Fitting a minibinder to a Phytophthora SMP-30/Gluconolactonase/LRE-like domain

How does a small protein cover a stretch of greasy side chains while also satisfying the polar backbone that runs between them? That was the problem posed by this site, a set of strands and loops on an SMP-30/Gluconolactonase/LRE-like region domain-containing protein from Phytophthora.

The target sequence: MFTLAMGIAIDSSDNIYITDQHRVLKFTLTGEMSVVAGGTQGSLNGVGESARFSTPWALTIGSDGDLYVADSDNNCIRKINVTTAEVTTYAGICGTSGATDGLAANATFEMPLAIAAAPDNVFYVMDGPGRQGLRLRKIYTV

The starting minibinder, 93 residues long: MRVLQFRNKIKDNLLDLFRKYADELSKGEDGIMIYPQPPENGEKVPFIVRKYEKGKLVREEVIEVENFTIDEDGFVTIDVPEFVEKLIEFLKK

In silico complex, binder last:
Amino acid sequence: MFTLAMGIAIDSSDNIYITDQHRVLKFTLTGEMSVVAGGTQGSLNGVGESARFSTPWALTIGSDGDLYVADSDNNCIRKINVTTAEVTTYAGICGTSGATDGLAANATFEMPLAIAAAPDNVFYVMDGPGRQGLRLRKIYTV
Amino acid sequence: MRVLQFRNKIKDNLLDLFRKYADELSKGEDGIMIYPQPPENGEKVPFIVRKYEKGKLVREEVIEVENFTIDEDGFVTIDVPEFVEKLIEFLKK
Repeated sequence: MFTLAMGIAIDSSDNIYITDQHRVLKFTLTGEMSVVAGGTQGSLNGVGESARFSTPWALTIGSDGDLYVADSDNNCIRKINVTTAEVTTYAGICGTSGATDGLAANATFEMPLAIAAAPDNVFYVMDGPGRQGLRLRKIYTV
Repeated sequence: MRVLQFRNKIKDNLLDLFRKYADELSKGEDGIMIYPQPPENGEKVPFIVRKYEKGKLVREEVIEVENFTIDEDGFVTIDVPEFVEKLIEFLKK
């Protein structure tokens, strides 16, 4: 039985985004690789390689065209603006694990391992201790 | 933005169930969906790659990756260059 420890998403221009260690990579159809963001382990927001992730496990493309990352060991969901490479915290409190619902900035996640986009920038996230994924979370705008 | 937790119990392997559920939520859209599969004899990792246009499946292929590792918890890490090369071949068709 196998569980893949790598997030993969493909945008409408056929760019391939992959989580790799503590970073997010982009590959074009010509095979050119670049680092979108990350590198050093951590939770720091910032632009490109100044931002930090901790074992990002999954990612998806939102309806806005930007990347949304299940930053598993940081217990939060990160957003990457694909145009500017700016990384911000989208939901959860990075560094704080839990299962608290509510406003996205006050909610807590526990080792999110999967994320999927739905229309209108709605996201479904699986989280739970030890990456067992026993919870289904919904992120949405009222 | 808000976060809420669904209170329904999930009985099966949760990662596999989430992939099935996310696939259902993505119907009606254009896109590429990638589904890792367990290999039958452990020698390669198959990926079902599906292209959708307006919610209809228009192409499906299997990409097989031969270079991978499995850690002590059963998590698989594949060779990124091999996977990307084969995925690009699919996308160019």

Every structure and effect described here was computed rather than measured, resting on how a prediction model rated the interface. Each step mutated the binder and was compared with the baseline, the best design up to that point.

Step 1. Met1Trp, Asn13Val and Ile88Phe sent predicted affinity sharply down. Binder Met1 had lain against target Tyr90 and Ala104, and Ile88 against target Leu29, while Asn13 had hardly reached the target. The variant could not be placed reliably, so crowding by the new rings was only a guess.

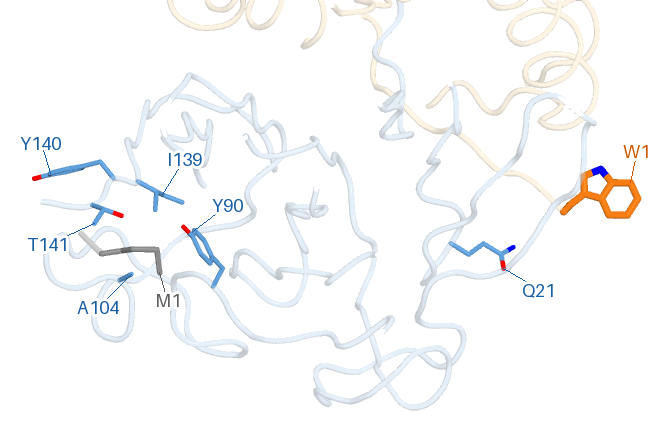
Met1Trp laid onto the earlier pose, with the old side chain gray, the new one orange, and target residues including Tyr90 and Ala104 blue. Dashes in these pictures mark polar contacts in a single prediction; the text goes by what most predictions agree on, which may be fewer bonds.

Step 2. Leu15Gln, Arg19Asn and Val84Ile left predicted affinity about the same, and the baseline stayed. In the binder's first helix, residue 15 traded target Thr3 and Leu113 for Met126, and residue 19 lost only a glancing contact. In the second helix, the larger Ile84 kept target Phe27 and added Ile16, with no net benefit to the set.

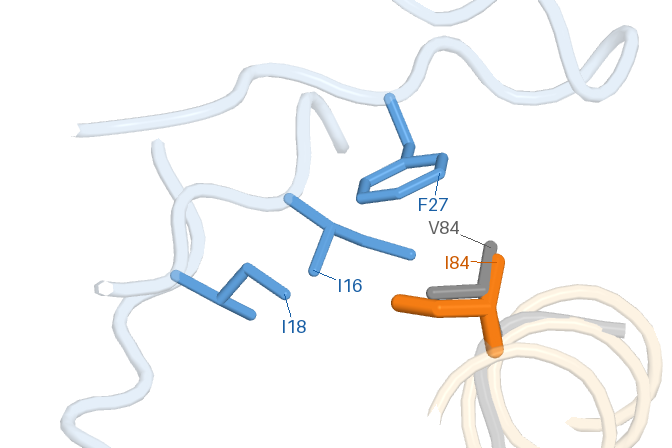
Val84Ile with target Ile16, Ile18 and Phe27.

Step 3. Phe6Leu, Asn13Trp and Tyr21Asn were expected to hurt. The binder's Phe6 and Tyr21 had both rested on target Tyr124 and Leu136, and Phe6 had also made a backbone hydrogen bond to the latter. None of the new residues held a lasting contact, which suggested a cost to uncovering this hydrophobic patch.

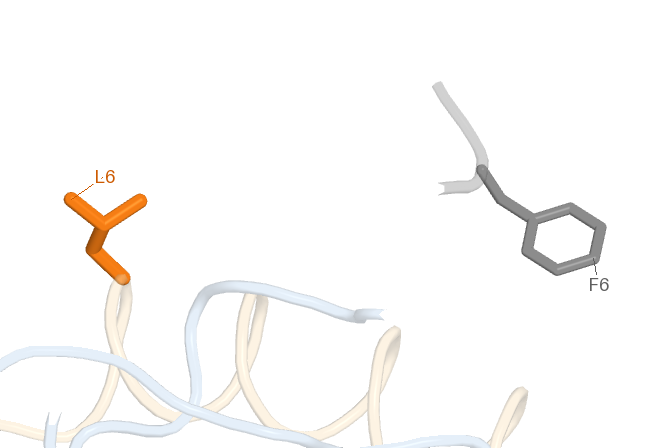
Phe6Leu, with the old binder laid onto the new pose and no target residue near enough to draw.

Step 4. Arg2Phe, Pro36Thr and Phe83Trp were expected to make a weaker binder. Binder Arg2 had paired its backbone with target Tyr140, but the variant docked differently, with its Phe2 against target Asp20, Leu25 and Met33. Residue 36 left target Leu4, and residue 83 kept target Ile8 while losing Met6 and Ile18.

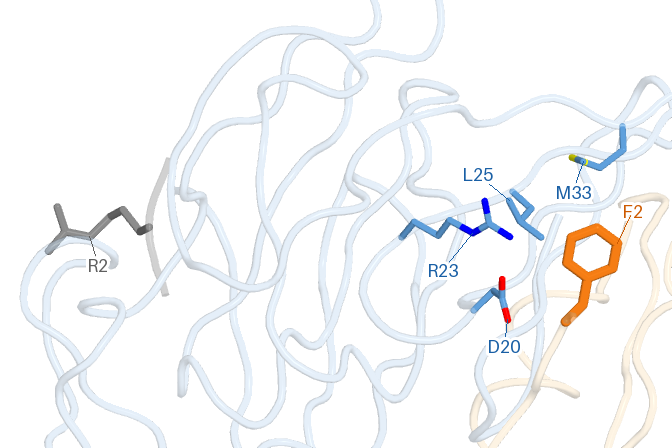
Arg2Phe with target Asp20, Leu25 and Met33, the old binder laid onto the new pose.

Step 5. With Phe18Met, Ile78Val and Phe83His, predicted affinity fell steeply. Binder Phe18 had spread from the first helix across target Ala114 through Ala116, Tyr124, Met126 and Leu136; in a shifted pose, methionine kept only Met126. Val78 lost target Leu4 and Met6, and His83 merely grazed target Ile8. Smaller or more polar side chains apparently covered these strands poorly.

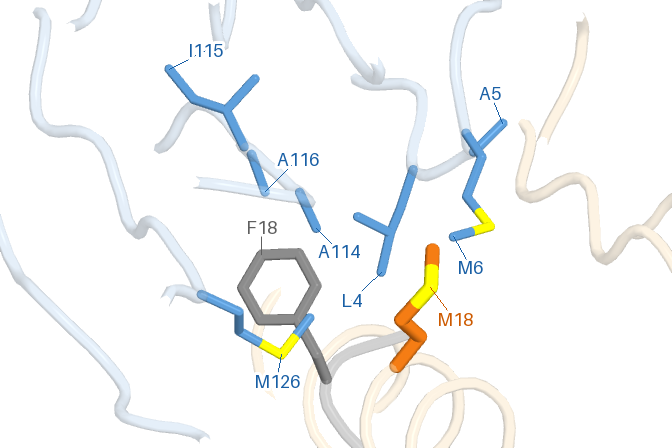
Phe18Met with target residues including Ala114, Ala116 and Met126.

Step 6. Tyr21Phe, Phe68Tyr and Leu91Asp were expected to hurt badly, and no dependable pose emerged. Binder Leu91 had sat among target Ile10, Asp14, Ile16 and Leu29. A carboxylate beside hydrocarbons and another acid seemed a likelier cause than removing a hydroxyl at binder position 21 or adding one at 68, outside the interface.

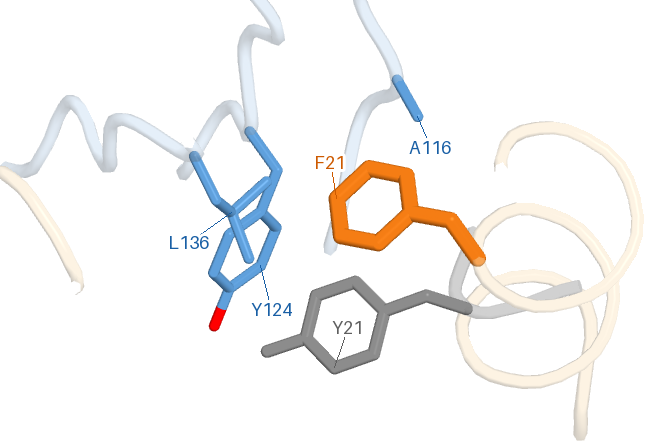
Tyr21Phe with target Ala116, Tyr124 and Leu136.

Step 7. The variant with Met1Tyr, Ile32Met and Leu87Tyr was expected to be a much weaker binder. The binder's Ile32 and Leu87 had shared target Ile10, and Leu87 had also met target Ile16. A bulky phenol may have fitted badly there, but without a trustworthy pose the cause stayed open.

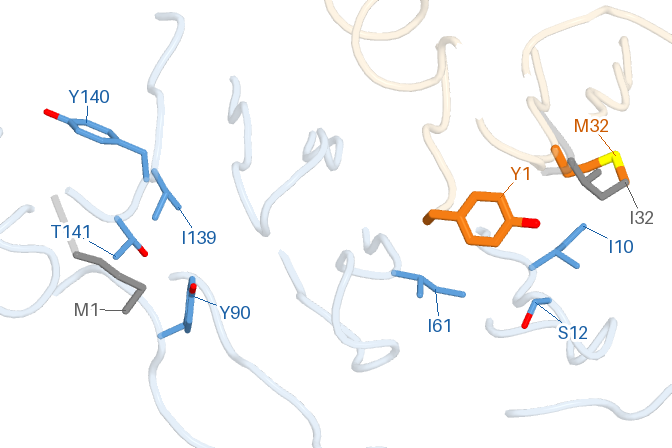
Met1Tyr and Ile32Met laid onto the earlier pose, with target residues including Ile10, Tyr90 and Tyr140.

Step 8. Pro38Trp, Ile70Leu and Val84Ala lowered predicted affinity. Binder residues 38 and 70 still touched target Phe2, the tryptophan added target Met1, and Ala84 kept target Phe27, so local contacts explained little. Elsewhere, despite some gains, binder Ile34 and Leu91 let go of target Ile10, which may have mattered.

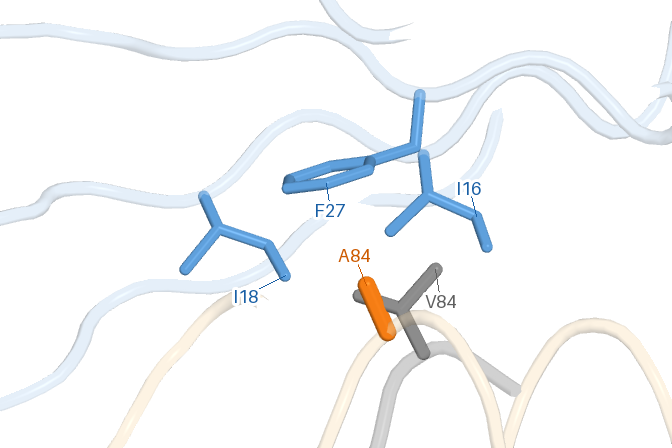
Val84Ala with target Ile16, Ile18 and Phe27.

Step 9. Arg2Pro, Leu4Ala and Pro36Gly were expected to weaken binding. The binder's first strand lost its backbone hydrogen bonds to target Lys138 and Tyr140, Gly36 came away from target Leu4, and the pose moved. Proline has no amide hydrogen to donate and alanine offers little surface, so both plausibly loosened that strand.

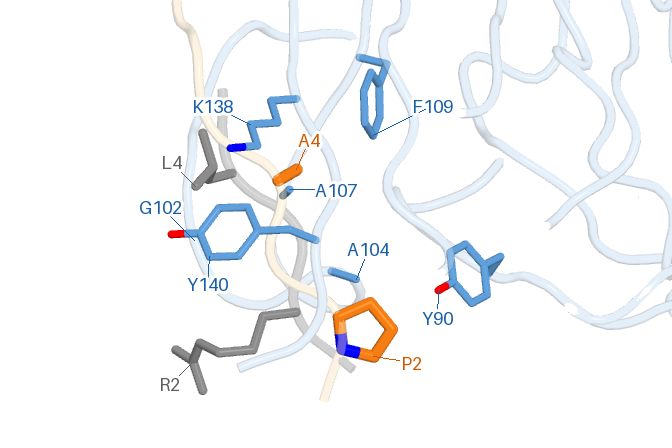
Arg2Pro and Leu4Ala with target residues including Lys138 and Tyr140, the old binder laid onto the new pose.

Step 10. After Leu14Ile, Phe47Tyr and Phe75Gln, predicted affinity fell. Binder residue 14 exchanged target Leu134 for Leu113, and residue 47 exchanged target Leu4 for Met6. Phe75 had leaned on target Thr3 and Trp57, whereas glutamine reached only target Ala5. Losing that contact between aromatic residues may have contributed.

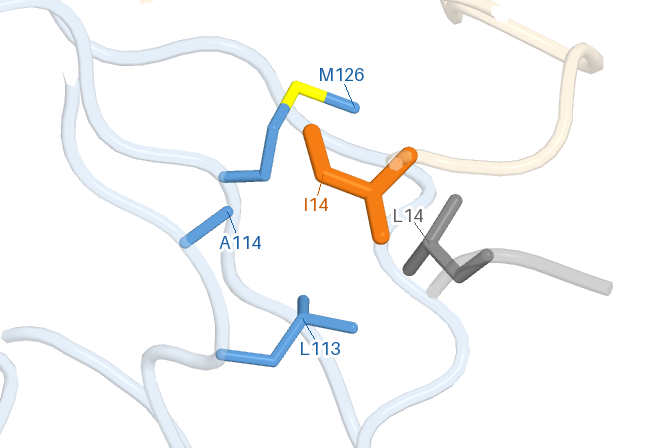
Leu14Ile with target Leu113, Ala114 and Met126, the old binder laid onto the new pose.

Step 11. With Gln5Leu, Arg7Tyr and Leu15Phe, predicted affinity rose, and all three entered the baseline. Binder Gln5 had lain by target Arg135 and Arg137; in a shifted pose, Leu5 met target Met6. Tyr7 found target Trp57 where arginine had had no regular partner, while Phe15 held no stable contact. Binder Met1 left target Tyr90 and Ala104, and Val3 settled on target Ile8, Ala9 and Ile10. The more hydrophobic first strand seemed to suit its new surroundings, though no single mutation could be credited.

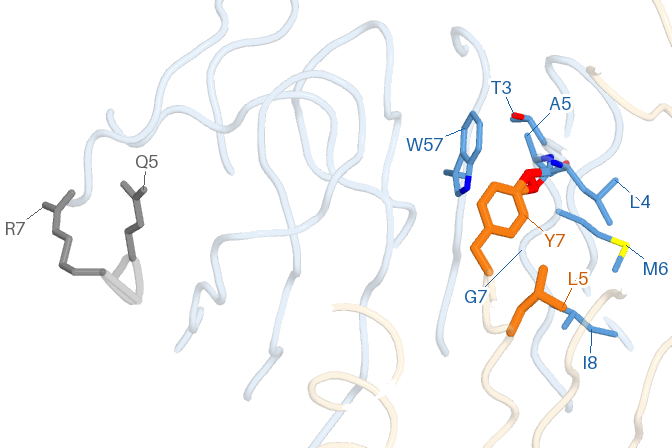
Gln5Leu and Arg7Tyr with target residues including Met6 and Trp57, the old binder laid onto the new pose.

Step 12. Leu25Ile, Gln37Asn and Phe47Arg were expected to hurt severely. Binder Ile25 kept target Ala118 and Tyr124, and residue 37 had little contact to lose. Phe47, however, had covered target Leu4 and Met6, and arginine held neither. The pose shifted and binder Pro36 and Pro38 left target Phe2, consistent with a charge disrupting a nonpolar cluster.

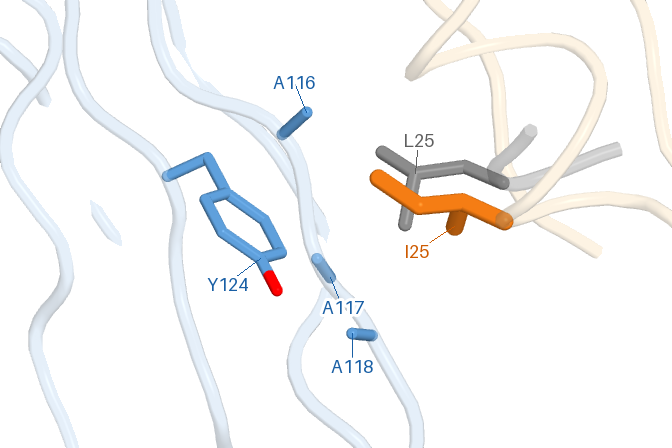
Leu25Ile with target Ala116, Ala117, Ala118 and Tyr124.

Step 13. Ile10Asp, Gly31Tyr and Pro81Glu were expected to help, and were carried forward. Neither Asp10 nor Tyr31 of the binder consistently touched the target, and Glu81 lay against target Phe27 as proline had. The contacts did not explain the gain; an effect on the binder's own fold was one possibility.

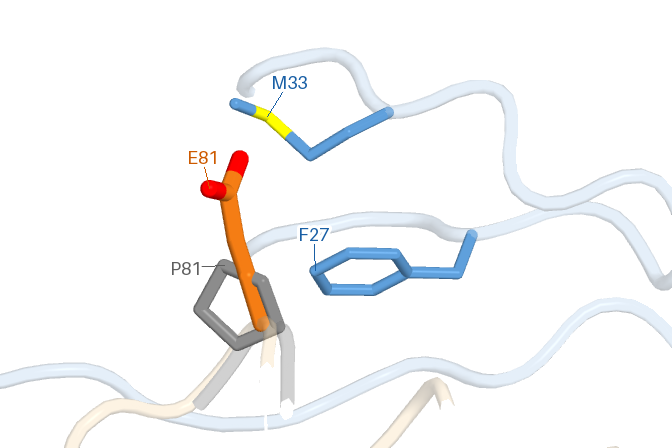
Pro81Glu with target Phe27 and Met33.

Step 14. Leu14His, Pro38Leu and Phe83His brought a large fall in predicted affinity. Binder residue 14 left target Gly133 and Leu134 for Met126, residue 83 lost target Ile18, and Leu38 stayed on target Phe2. As in step 5, polar histidine seemed a poor substitute in a hydrophobic setting.

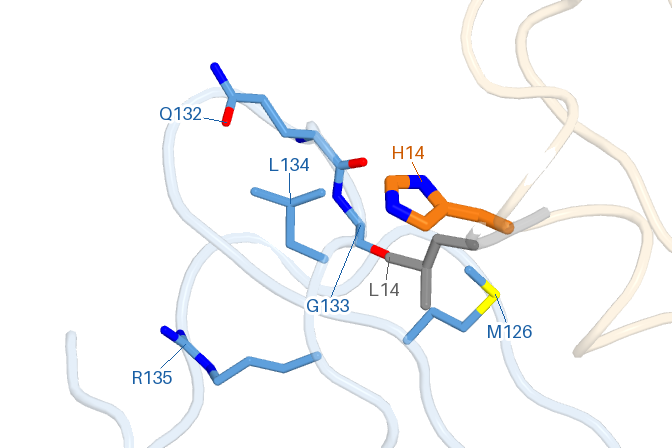
Leu14His with target residues including Met126, Gly133 and Leu134.

Step 15. Met1Val, Leu14Ser and Val80Tyr were expected to give a far weaker binder. Binder residue 1 remained peripheral. Ser14 gained a hydrogen bond to the backbone of target Gly133, and Tyr80 gained one to target Asp20, while binder Arg2 lost its bond to target Ala117. The new bonds may not have repaid the cost of taking polar groups out of water.

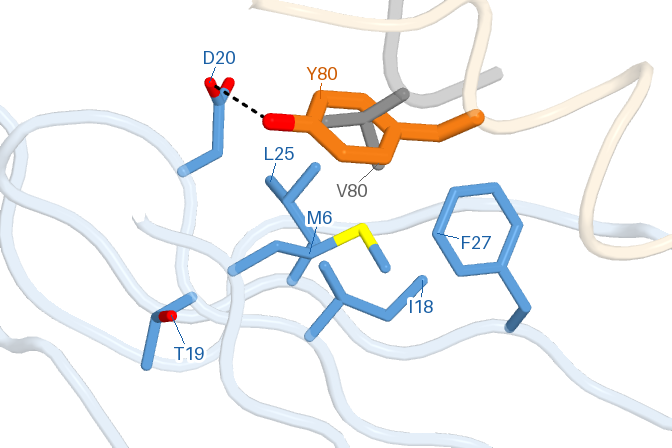
Val80Tyr with target residues including Met6, Ile18, Asp20 and Phe27.

Step 16. Val3Ser, Leu25Met and Phe83Val reduced predicted affinity. Binder Ser3 replaced valine's packing with hydrogen bonds to the backbone of target Ile8 and Ala9, and Val83 fell short of target Ile18. Met25 extended onto target Ala116 and Ala117, apparently without making up for those losses.

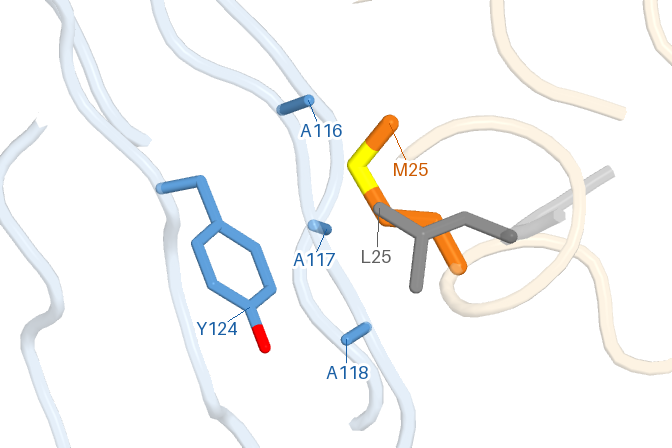
Leu25Met with target Ala116, Ala117, Ala118 and Tyr124.

Step 17. Together, Phe75Trp, Val76Pro and Glu81Arg were expected to hurt. Binder Trp75 kept target Trp57 but lost Thr3, Ala5 and Thr55. Pro76 gave up target Leu4 and the backbone hydrogen bond to Thr3, in keeping with proline's poor strand pairing. A new bond from Arg81 to the backbone of target Gly31 did not rescue the set.

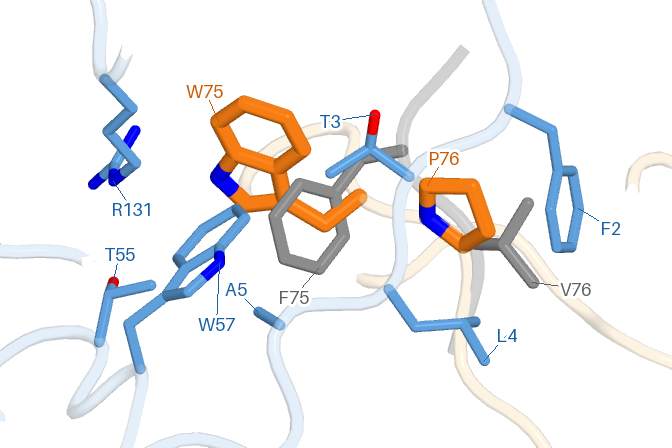
Phe75Trp and Val76Pro with target residues including Phe2, Thr3 and Trp57.

Step 18. With Phe47Met, Glu81Ser and Ile88Thr, predicted affinity dropped. Binder Met47 lost target Leu4 and only brushed Met6, Ser81 scarcely reached target Phe27, and Thr88 kept target Leu29 but not Ile16. Packing thinned at all three sites, so any of them could have contributed.

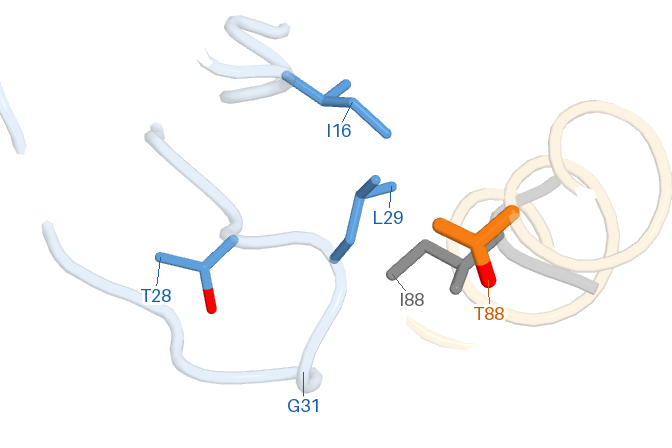
Ile88Thr with target Ile16, Thr28, Leu29 and Gly31.

The best design was the one from step 13. It carried Gln5Leu, Arg7Tyr, Ile10Asp, Leu15Phe, Gly31Tyr and Pro81Glu, had a confidently modelled interface, and was expected to be a stronger binder than the start.

Its sequence: MRVLLFYNKDKDNLFDLFRKYADELSKGEDYIMIYPQPPENGEKVPFIVRKYEKGKLVREEVIEVENFTIDEDGFVTIDVEEFVEKLIEFLKK

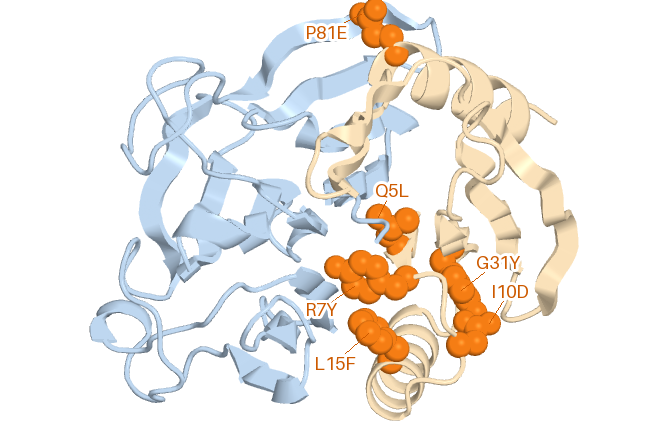
The final complex, with the target pale blue, the binder pale orange and side chains that differ from the start as orange spheres.

So what did this target want? Mutations always came in groups, so each positional preference remained an inference, but the predictions favored broad hydrophobic cover. Near the binder's N terminus, that meant aliphatic Val3 and Leu5 along target Met6 to Ile10, and aromatic Tyr7 packing and hydrogen bonding with target Trp57. In the first helix, it meant nonpolar Leu14 on target Leu134, with the rings of Phe18 and Tyr21 around target Leu136.

In the binder's sheet, the predictions favored Phe47 on target Leu4 and Met6, Phe75 beside target Trp57, and Val76 pairing its backbone with target Thr3. In the second helix, they favored Phe83 on target Met6 and Ile18, and aliphatic side chains at 80, 84, 88 and 91 across target Ile10, Ile16, Ile18, Phe27 and Leu29. They disfavored designs that put polar or charged groups at these hydrophobic positions, resized the well-fitted phenylalanines, or placed proline in a pairing strand, even when new hydrogen bonds appeared.